Client: The target is a CdiI immunity protein domain-containing protein from Alphaproteobacteria, possibly just one domain: MSDRYTDTPFLRFVDAYVLRAIGHLDTATAAYCDAMVPQLRQSFATAEGGWVEIVERQMKFPPELPGQIRKIWEDGKARFAEGHGEAPDPVQFAMIFVDRNFGRN

My starting design is a 74-residue minibinder: SEEEEDAGLSPDERKVAKAFRKYRKRMEKLAKFVKEHPEKATAAQVRMLLFFVRSRGNDPKLEKFLEKLLKKLQ

Predicted complex (target, then binder):
Amino acid sequence: MSDRYTDTPFLRFVDAYVLRAIGHLDTATAAYCDAMVPQLRQSFATAEGGWVEIVERQMKFPPELPGQIRKIWEDGKARFAEGHGEAPDPVQFAMIFVDRNFGRN
Amino acid sequence: SEEEEDAGLSPDERKVAKAFRKYRKRMEKLAKFVKEHPEKATAAQVRMLLFFVRSRGNDPKLEKFLEKLLKKLQ
């Protein structure tokens, strides 16, 4: 496992949010995110919500955003397969997508 | 600029970029507030801002400032 989350634990939940939106969040990561809800609630001073709702509140994401992310993934997947003859890696997509939109250049 | 960031994006990509841009602007405003009025900052505000600063990785001075402030608030 990389050091991507060592000092930025909330980044793991943002990546997971994108993976969930594109239908590629694995069971182990989902279970981890659920188990961390009490710590997230404490960290962001909120008494309510699961980890998905906490991400949406902290980022002020509109309710249609997961569908927009999913469409980007599906359209990009078709183009990638056409050019490379294989499906793209959804985990790599999610990390690049999040990094690009955070401006991590 | 918003125009440069959005160049060549599909409508769905523009909407996602807009959502993240609003988040970035909100965090930049919070950073100004915390730097100018550290005595008024809450631990939750500082944690949120520290996540943002660490996620971008381009402002080590602000990162150190927030780490020290959070230690004081906890």
């Amino acid at each position: 496992m990389s050091d991507r989350y060592t000092d930025t634990p909330f980044l793991r939940f943002v990546d997971a949010y994108v993976l969930r939106a594109i239908g590629h969040l694995d069971t182990a990561t989902a279970a981890y995110c659920d188990a961390m809800v009490p710590q997230l609630r404490q960290s962001f001073a909120t008494a309510e919500g699961g980890w998905v709702e906490i991400v949406e509140r902290q980022m002020k994401f509109p309710p249609e955003l997961p569908g927009q992310i999913r469409k980007i993934w599906e359209d990009g997947k078709a183009r990638f397969a056409e050019g490379h003859g294989e499906a793209p890696d959804p985990v790599q997509f999610a990390m690049i997508f999040v990094d690009r939109n955070f401006g991590r250049n | 600029s918003e125009e440069e960031e959005d160049a060549g994006l599909s409508p769905d990509e523009r909407k996602v970029a807009k959502a993240f841009r609003k988040y970035r602007k909100r965090m930049e405003k919070l950073a100004k507030f915390v730097k100018e009025h550290p005595e008024k900052a809450t631990a939750a505000q500082v944690r949120m801002l520290l996540f943002f600063v660490r996620s971008r990785g381009n402002d080590p001075k602000l990162e150190k400032f927030l780490e020290k402030l959070l230690k004081k608030l906890q």

How does it sit?

Consultant: Two helices form the interface. On binder helix 2, V16, A19, F20 and Y23 cover a hydrophobic patch that includes target M59, F61, L65, F97 and F102. Helix 3 reaches target D7, F10, F44 and R104. All structures and binding effects here are computed predictions rather than measurements.

Client: What does the first step, F20R/F51L, do?

Consultant: Binder F20 lies against target M59, F61, N101 and F102, and binder F51 against target F10. The pair scores below the start, which remains the parent sequence, the design each step builds on. No reliable pose emerges. Burying arginine's charge may be costly, but this step cannot separate the mutations.

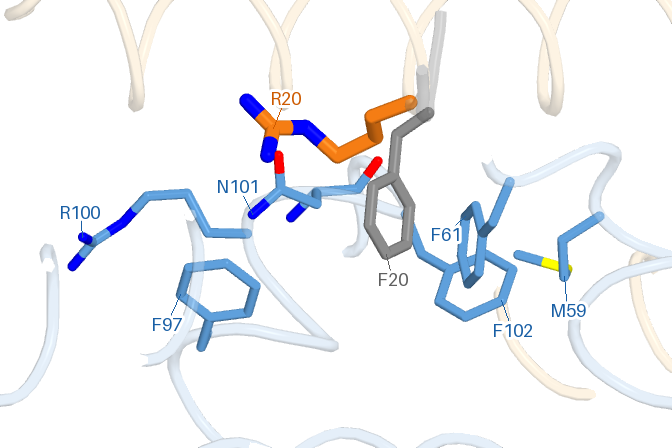
F20R overlaid on the earlier pose near target M59, F61 and F102, with the old side chain gray, the new orange and target residues blue. These views use one predicted model apiece and draw its polar contacts as dashes; only those that persist from model to model count as bonds in the text.

Client: And R54K, on helix 3?

Consultant: The arginine touches target D7 and T8, in a loop. Lysine is predicted to bind better, so it enters the parent sequence. It keeps only the D7 contact, and binder R56 loses a hydrogen bond to the target F102 backbone, so the contacts don't explain the gain.

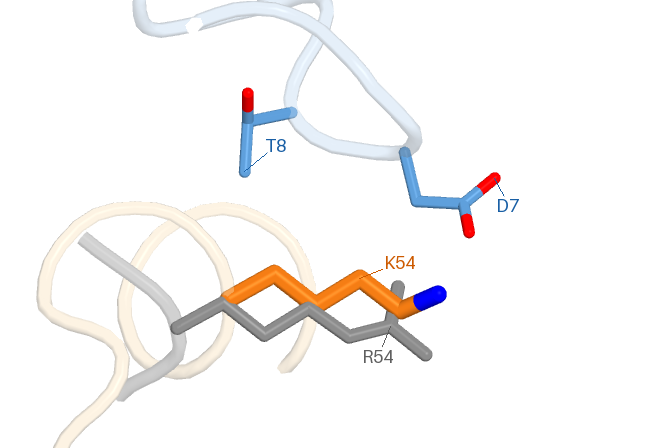
R54K beside target D7 and T8.

Client: What about V16A?

Consultant: This valine nestles among target L65, I72 and F97. Alanine scores about level with the parent sequence and isn't kept. It reaches only F97, but binder F20 now touches that ring too, perhaps compensating.

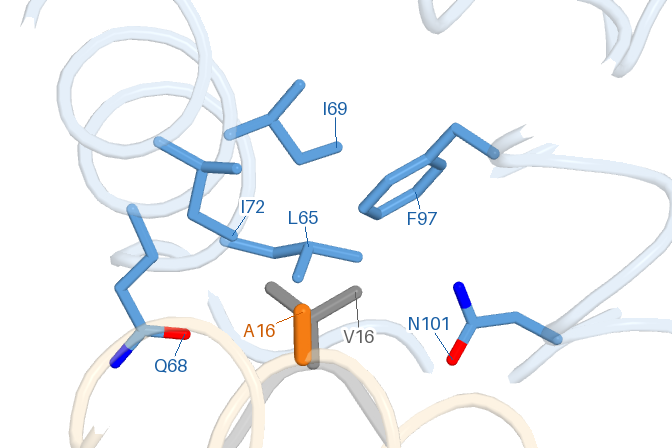
V16A among target L65, I72 and F97.

Client: How does R24Q fare?

Consultant: From helix 2, the arginine hydrogen-bonds to the target N101 backbone and leans on F102. Predicted binding is essentially unchanged, and arginine stays. Glutamine's amide preserves the hydrogen bond, which may be what matters here.

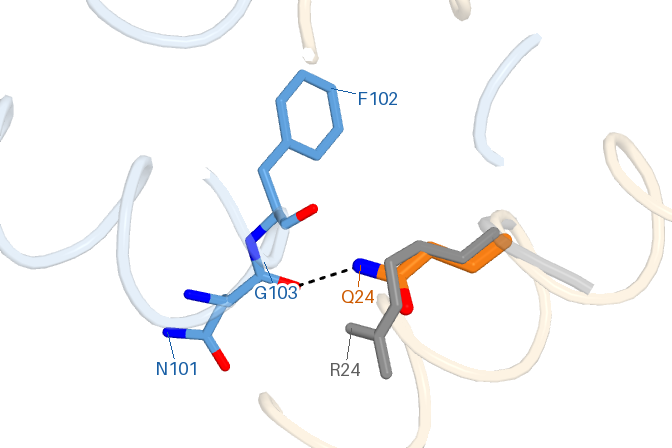
R24Q beside target N101 and F102.

Client: And F20L?

Consultant: In the parent sequence, the ring sits among target V14, M59, F61 and N101. Leucine is predicted to bind far worse and is dropped. The variant can't be placed with confidence; plausibly a smaller, branched side chain cannot fill the space a flat ring does.

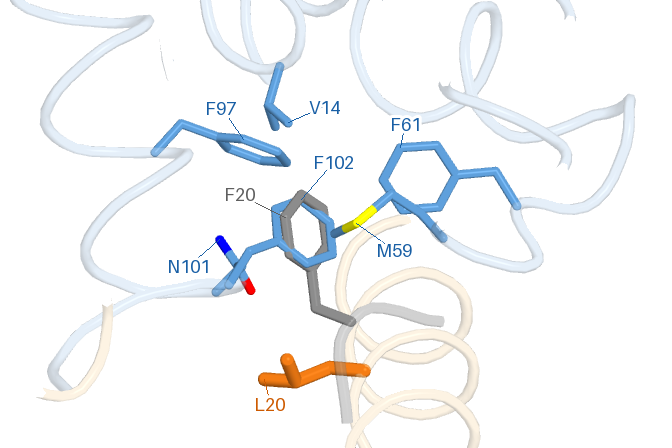
F20L among target V14, M59, F61 and N101.

Client: What happens with V16Y?

Consultant: It replaces the valine facing target L65, I72 and F97. The mutation is expected to hurt greatly, so valine stays. There is no trustworthy pose, but tyrosine is probably too bulky for this site.

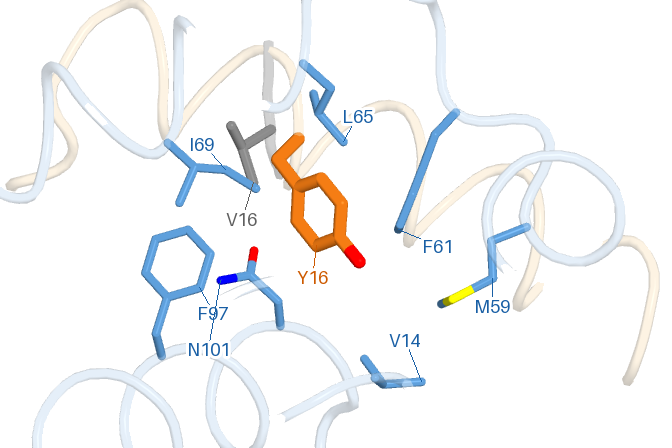
V16Y overlaid on the earlier pose near target L65, I69 and F97.

Client: What about D12N?

Consultant: This aspartate, early in helix 2, touches target I72. Asparagine makes little predicted difference and isn't adopted. It adds contacts with target Q68 and K71, yet neither those nor the lost charge seem to matter much.

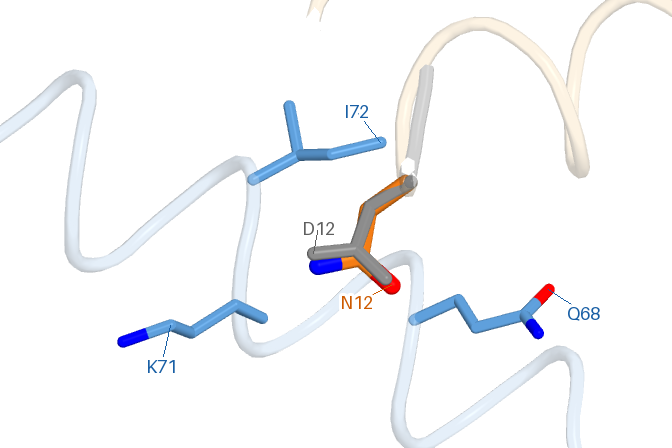
D12N beside target Q68, K71 and I72.

Client: And next door, E13V?

Consultant: The glutamate also rests on target I72. Valine is predicted to impair binding and is set aside. It still touches I72, and binder D12 gains a salt bridge to target K71 while nearing the like-charged D75. However, binder A19, F20 and F51 lose contact with target F61, M59 and P9, respectively. Valine suits helices poorly and may shift how the binder sits.

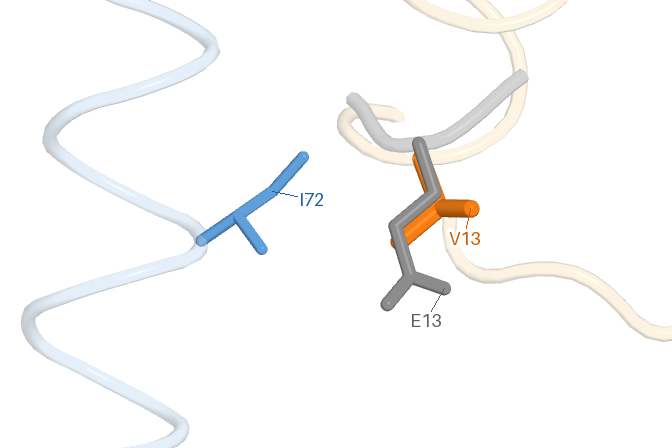
E13V beside target I72.

Client: What does S55E do?

Consultant: This helix 3 serine hydrogen-bonds through its backbone to target R104. Glutamate scores about the same, leaving the parent sequence unchanged. It keeps that bond, adds one to the target L11 backbone, and touches target T8, F10, L11 and F102. The cost of partly burying a charge may cancel those gains.

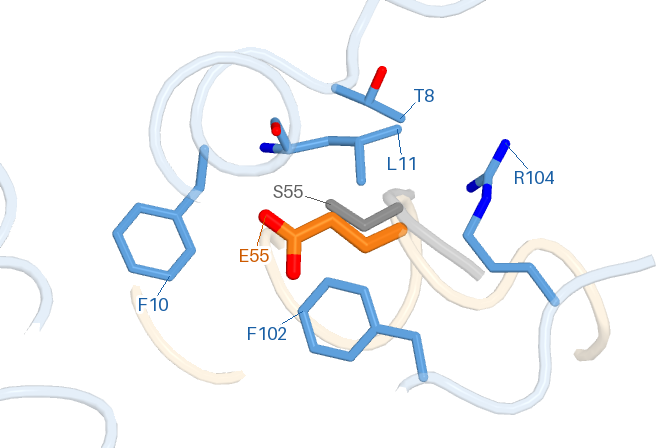
S55E among target T8, F10, L11, F102 and R104.

Client: And R47K/F52Y together?

Consultant: Binder R47 meets target S43, and binder F52 meets target F102. The pair is expected neither to help nor to hurt, and isn't carried forward. Lysine still reaches S43, while tyrosine has no consistent partner. Binder R56 regains its bond to the target F102 backbone, possibly offsetting that loss.

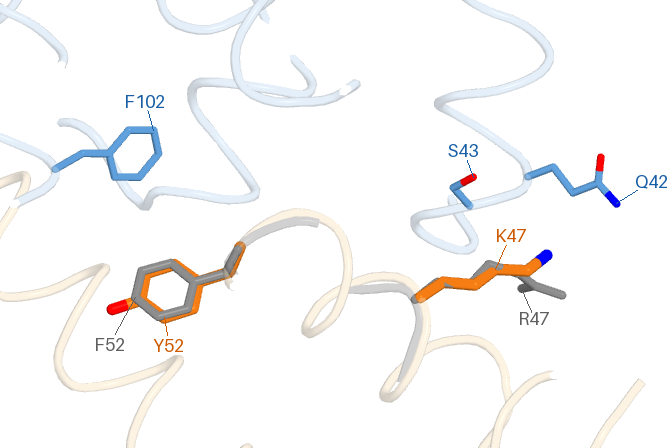
R47K/F52Y near target Q42, S43 and F102.

Client: How about F20D/S55Y?

Consultant: Binder F20 contacts target V14, M59, F61 and N101, while the serine's backbone bonds to target R104. This variant scores far below the parent sequence and is discarded, with no dependable pose. Aspartate in a hydrophobic site is a likely cause, though tyrosine's share is unknown.

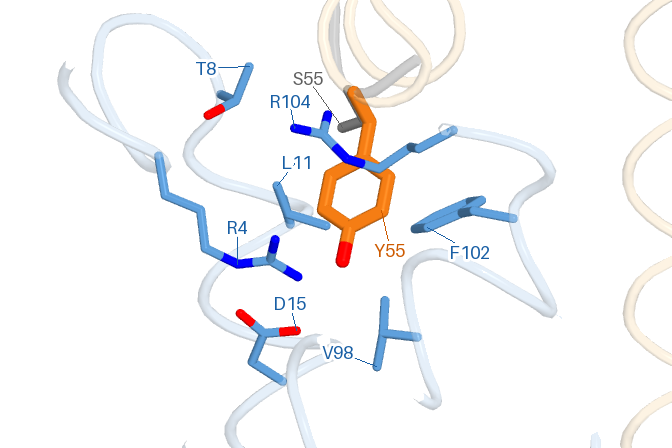
S55Y overlaid on the earlier pose near target L11, F102 and R104.

Client: What about V16I?

Consultant: Again the valine's partners are target L65, I72 and F97. Isoleucine is predicted to impair binding severely and isn't kept. Its pose is uncertain, but with alanine tolerated and both larger residues disfavored, the site seems to have no room beyond valine.

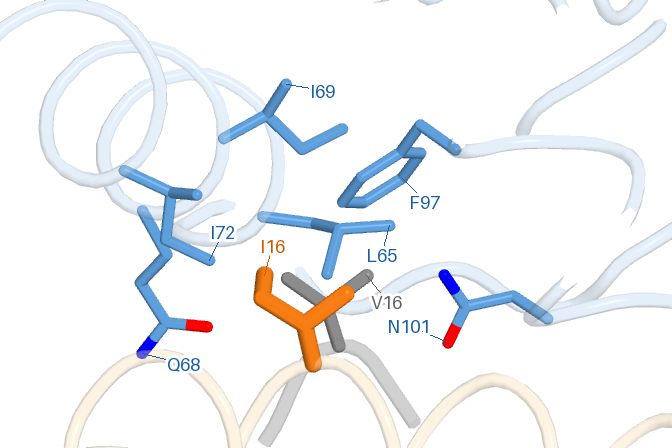
V16I among target L65, I69, I72 and F97.

Client: And E13Y?

Consultant: The glutamate's contact is target I72. Tyrosine is predicted to bind about equally well, so glutamate stays. The ring touches target I72 and F97, and hydrogen bonds form to R100 and N101, without evident benefit. Valine's earlier penalty therefore probably reflects its shape more than the lost charge.

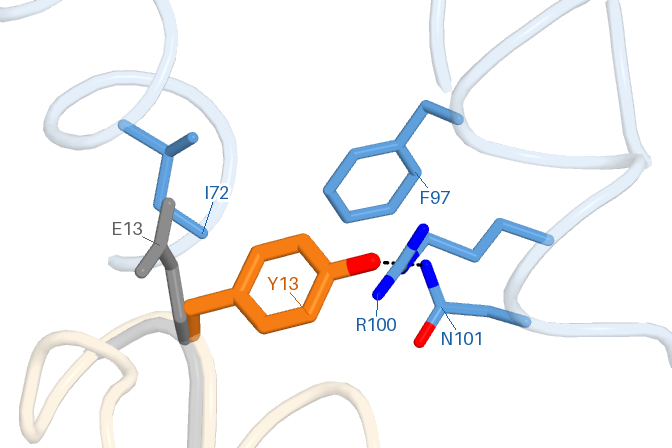
E13Y near target I72, F97, R100 and N101.

Client: What does M48K do?

Consultant: This helix 3 methionine lies against target F44. Lysine is predicted to improve binding and joins the parent sequence. It keeps that contact, and binder V16 picks up target I69. Lysine's carbon chain may cover the ring while its charged tip stays in water.

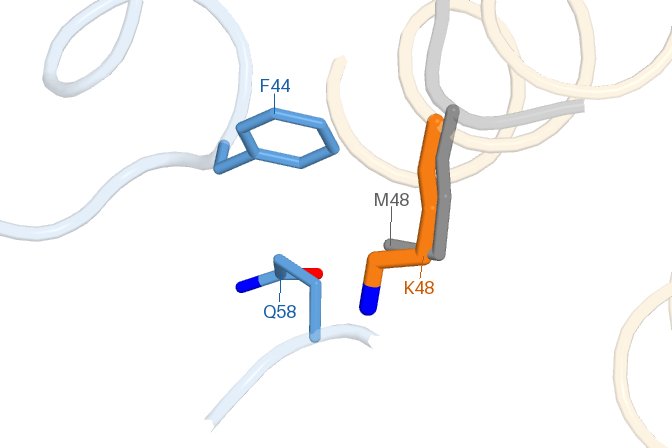
M48K near target F44 and Q58.

Client: How does R24V compare?

Consultant: The arginine bonds to the target N101 backbone and touches F102. Valine scores below the parent sequence and is dropped. It retains the F102 contact but cannot make the hydrogen bond, which glutamine preserved, so that loss is a plausible cause. Contacts also shift elsewhere, with binder K48 leaving target F44.

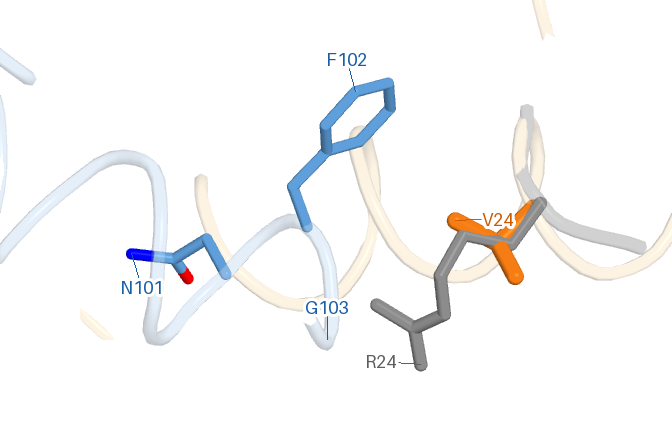
R24V beside target N101 and F102.

Client: And F51L alone?

Consultant: This helix 3 ring now spans target P9, F10, S43 and F44. Leucine is expected to help, and it is carried forward. It touches only F44, so perhaps a smaller hydrophobic residue lets the helix settle more easily. That points to F20R as the first step's problem, although the parent sequence has since changed.

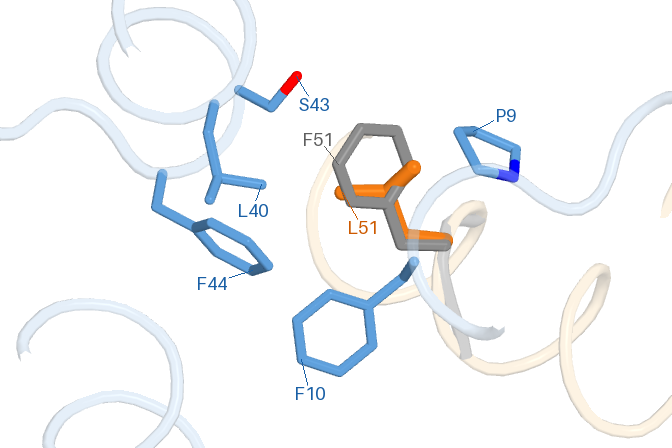
F51L among target P9, F10, S43 and F44.

Client: What about E28A/S55A?

Consultant: Binder E28, on helix 2, has no lasting target contact. The serine now touches target L11 and F102 and hydrogen-bonds with the L11 backbone and R104. The pair scores above the parent sequence, and both are kept. Binder A28 likewise has no steady partner, while A55 retains everything except the L11 hydrogen bond. Binder R26 also loses its bond to target Q58. Alanine may stabilize both helices, but neither mutation can be credited alone.

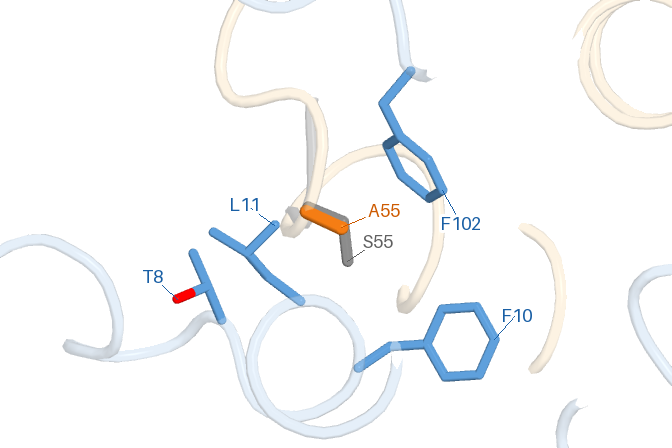
S55A near target L11 and F102.

Client: And A19I?

Consultant: This helix 2 alanine faces target F61 and L65. Isoleucine scores roughly level and isn't retained. It trades L65 for target P62, while binder V16 and F20 lose target I69 and V14, respectively. The added bulk seems merely to redistribute contacts.

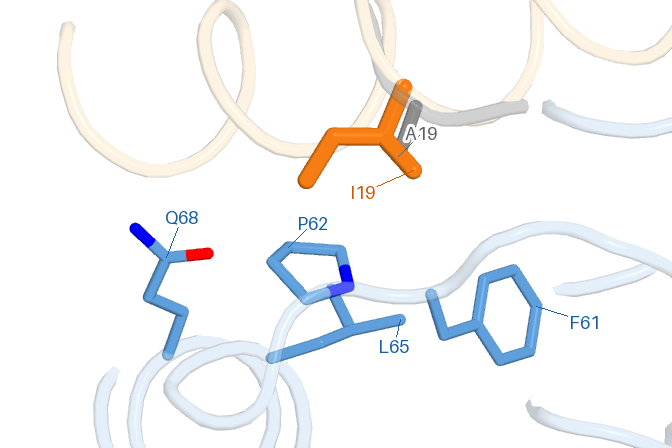
A19I near target F61, P62 and L65.

Client: What happens with D12Y/F20Y?

Consultant: The aspartate touches target K71 and I72, and the phenylalanine target V14, M59, F61, N101 and F102. The pair is predicted to bind much worse, so the parent sequence stands. No convincing pose results. A buried hydroxyl at binder position 20 could be responsible, but D12Y may contribute.

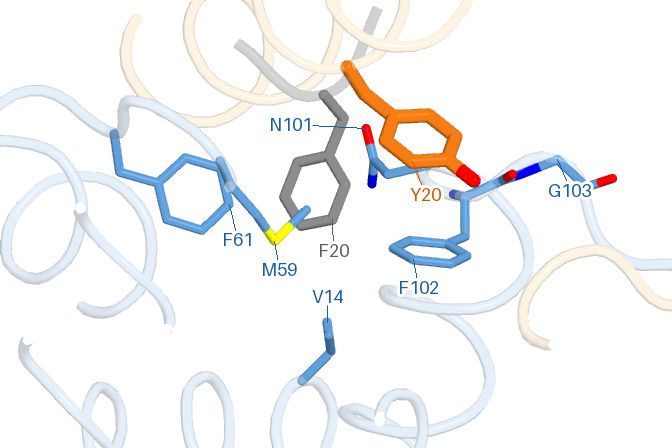
F20Y overlaid on the earlier pose near target V14, M59, F61 and F102.

Client: Which design comes out best overall?

Consultant: The one carrying E28A/M48K/F51L/R54K/S55A, which is predicted to bind far better than the start, with a confidently modelled interface: SEEEEDAGLSPDERKVAKAFRKYRKRMAKLAKFVKEHPEKATAAQVRKLLLFVKARGNDPKLEKFLEKLLKKLQ

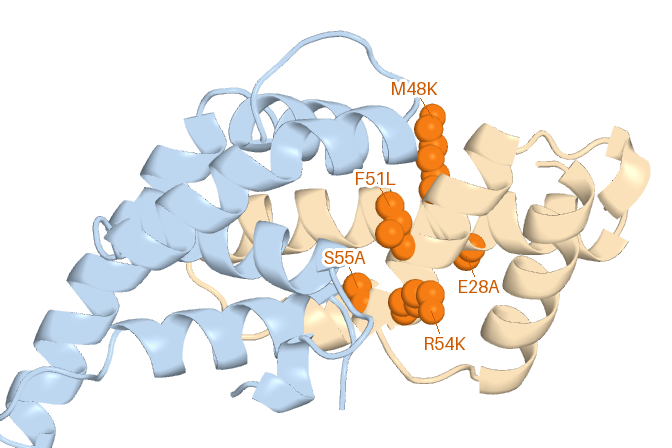
The final complex, with the target pale blue, the binder pale orange and side chains that differ from the start as orange spheres.

Client: So what does this target want from a binder?

Consultant: The predictions favor a closely fitted hydrophobic center on helix 2: phenylalanine at binder position 20 against target V14, M59, F61 and F102, and nothing larger than valine at 16, facing target L65 and F97. Binder position 24 suits a long hydrogen-bond donor that reaches the target N101 backbone.

On helix 3, they favor lysine at 48 and leucine at 51 against target F44, and lysine at 54, which forms a salt bridge with target D7 in the final model. Alanine at 55 fits against target L11 and F102, though its predicted benefit appears only alongside E28A.

They argue against replacing binder F20, enlarging V16, or putting valine at 13 or 24. Extra contacts alone, as with E13Y or S55E, need not improve predicted binding.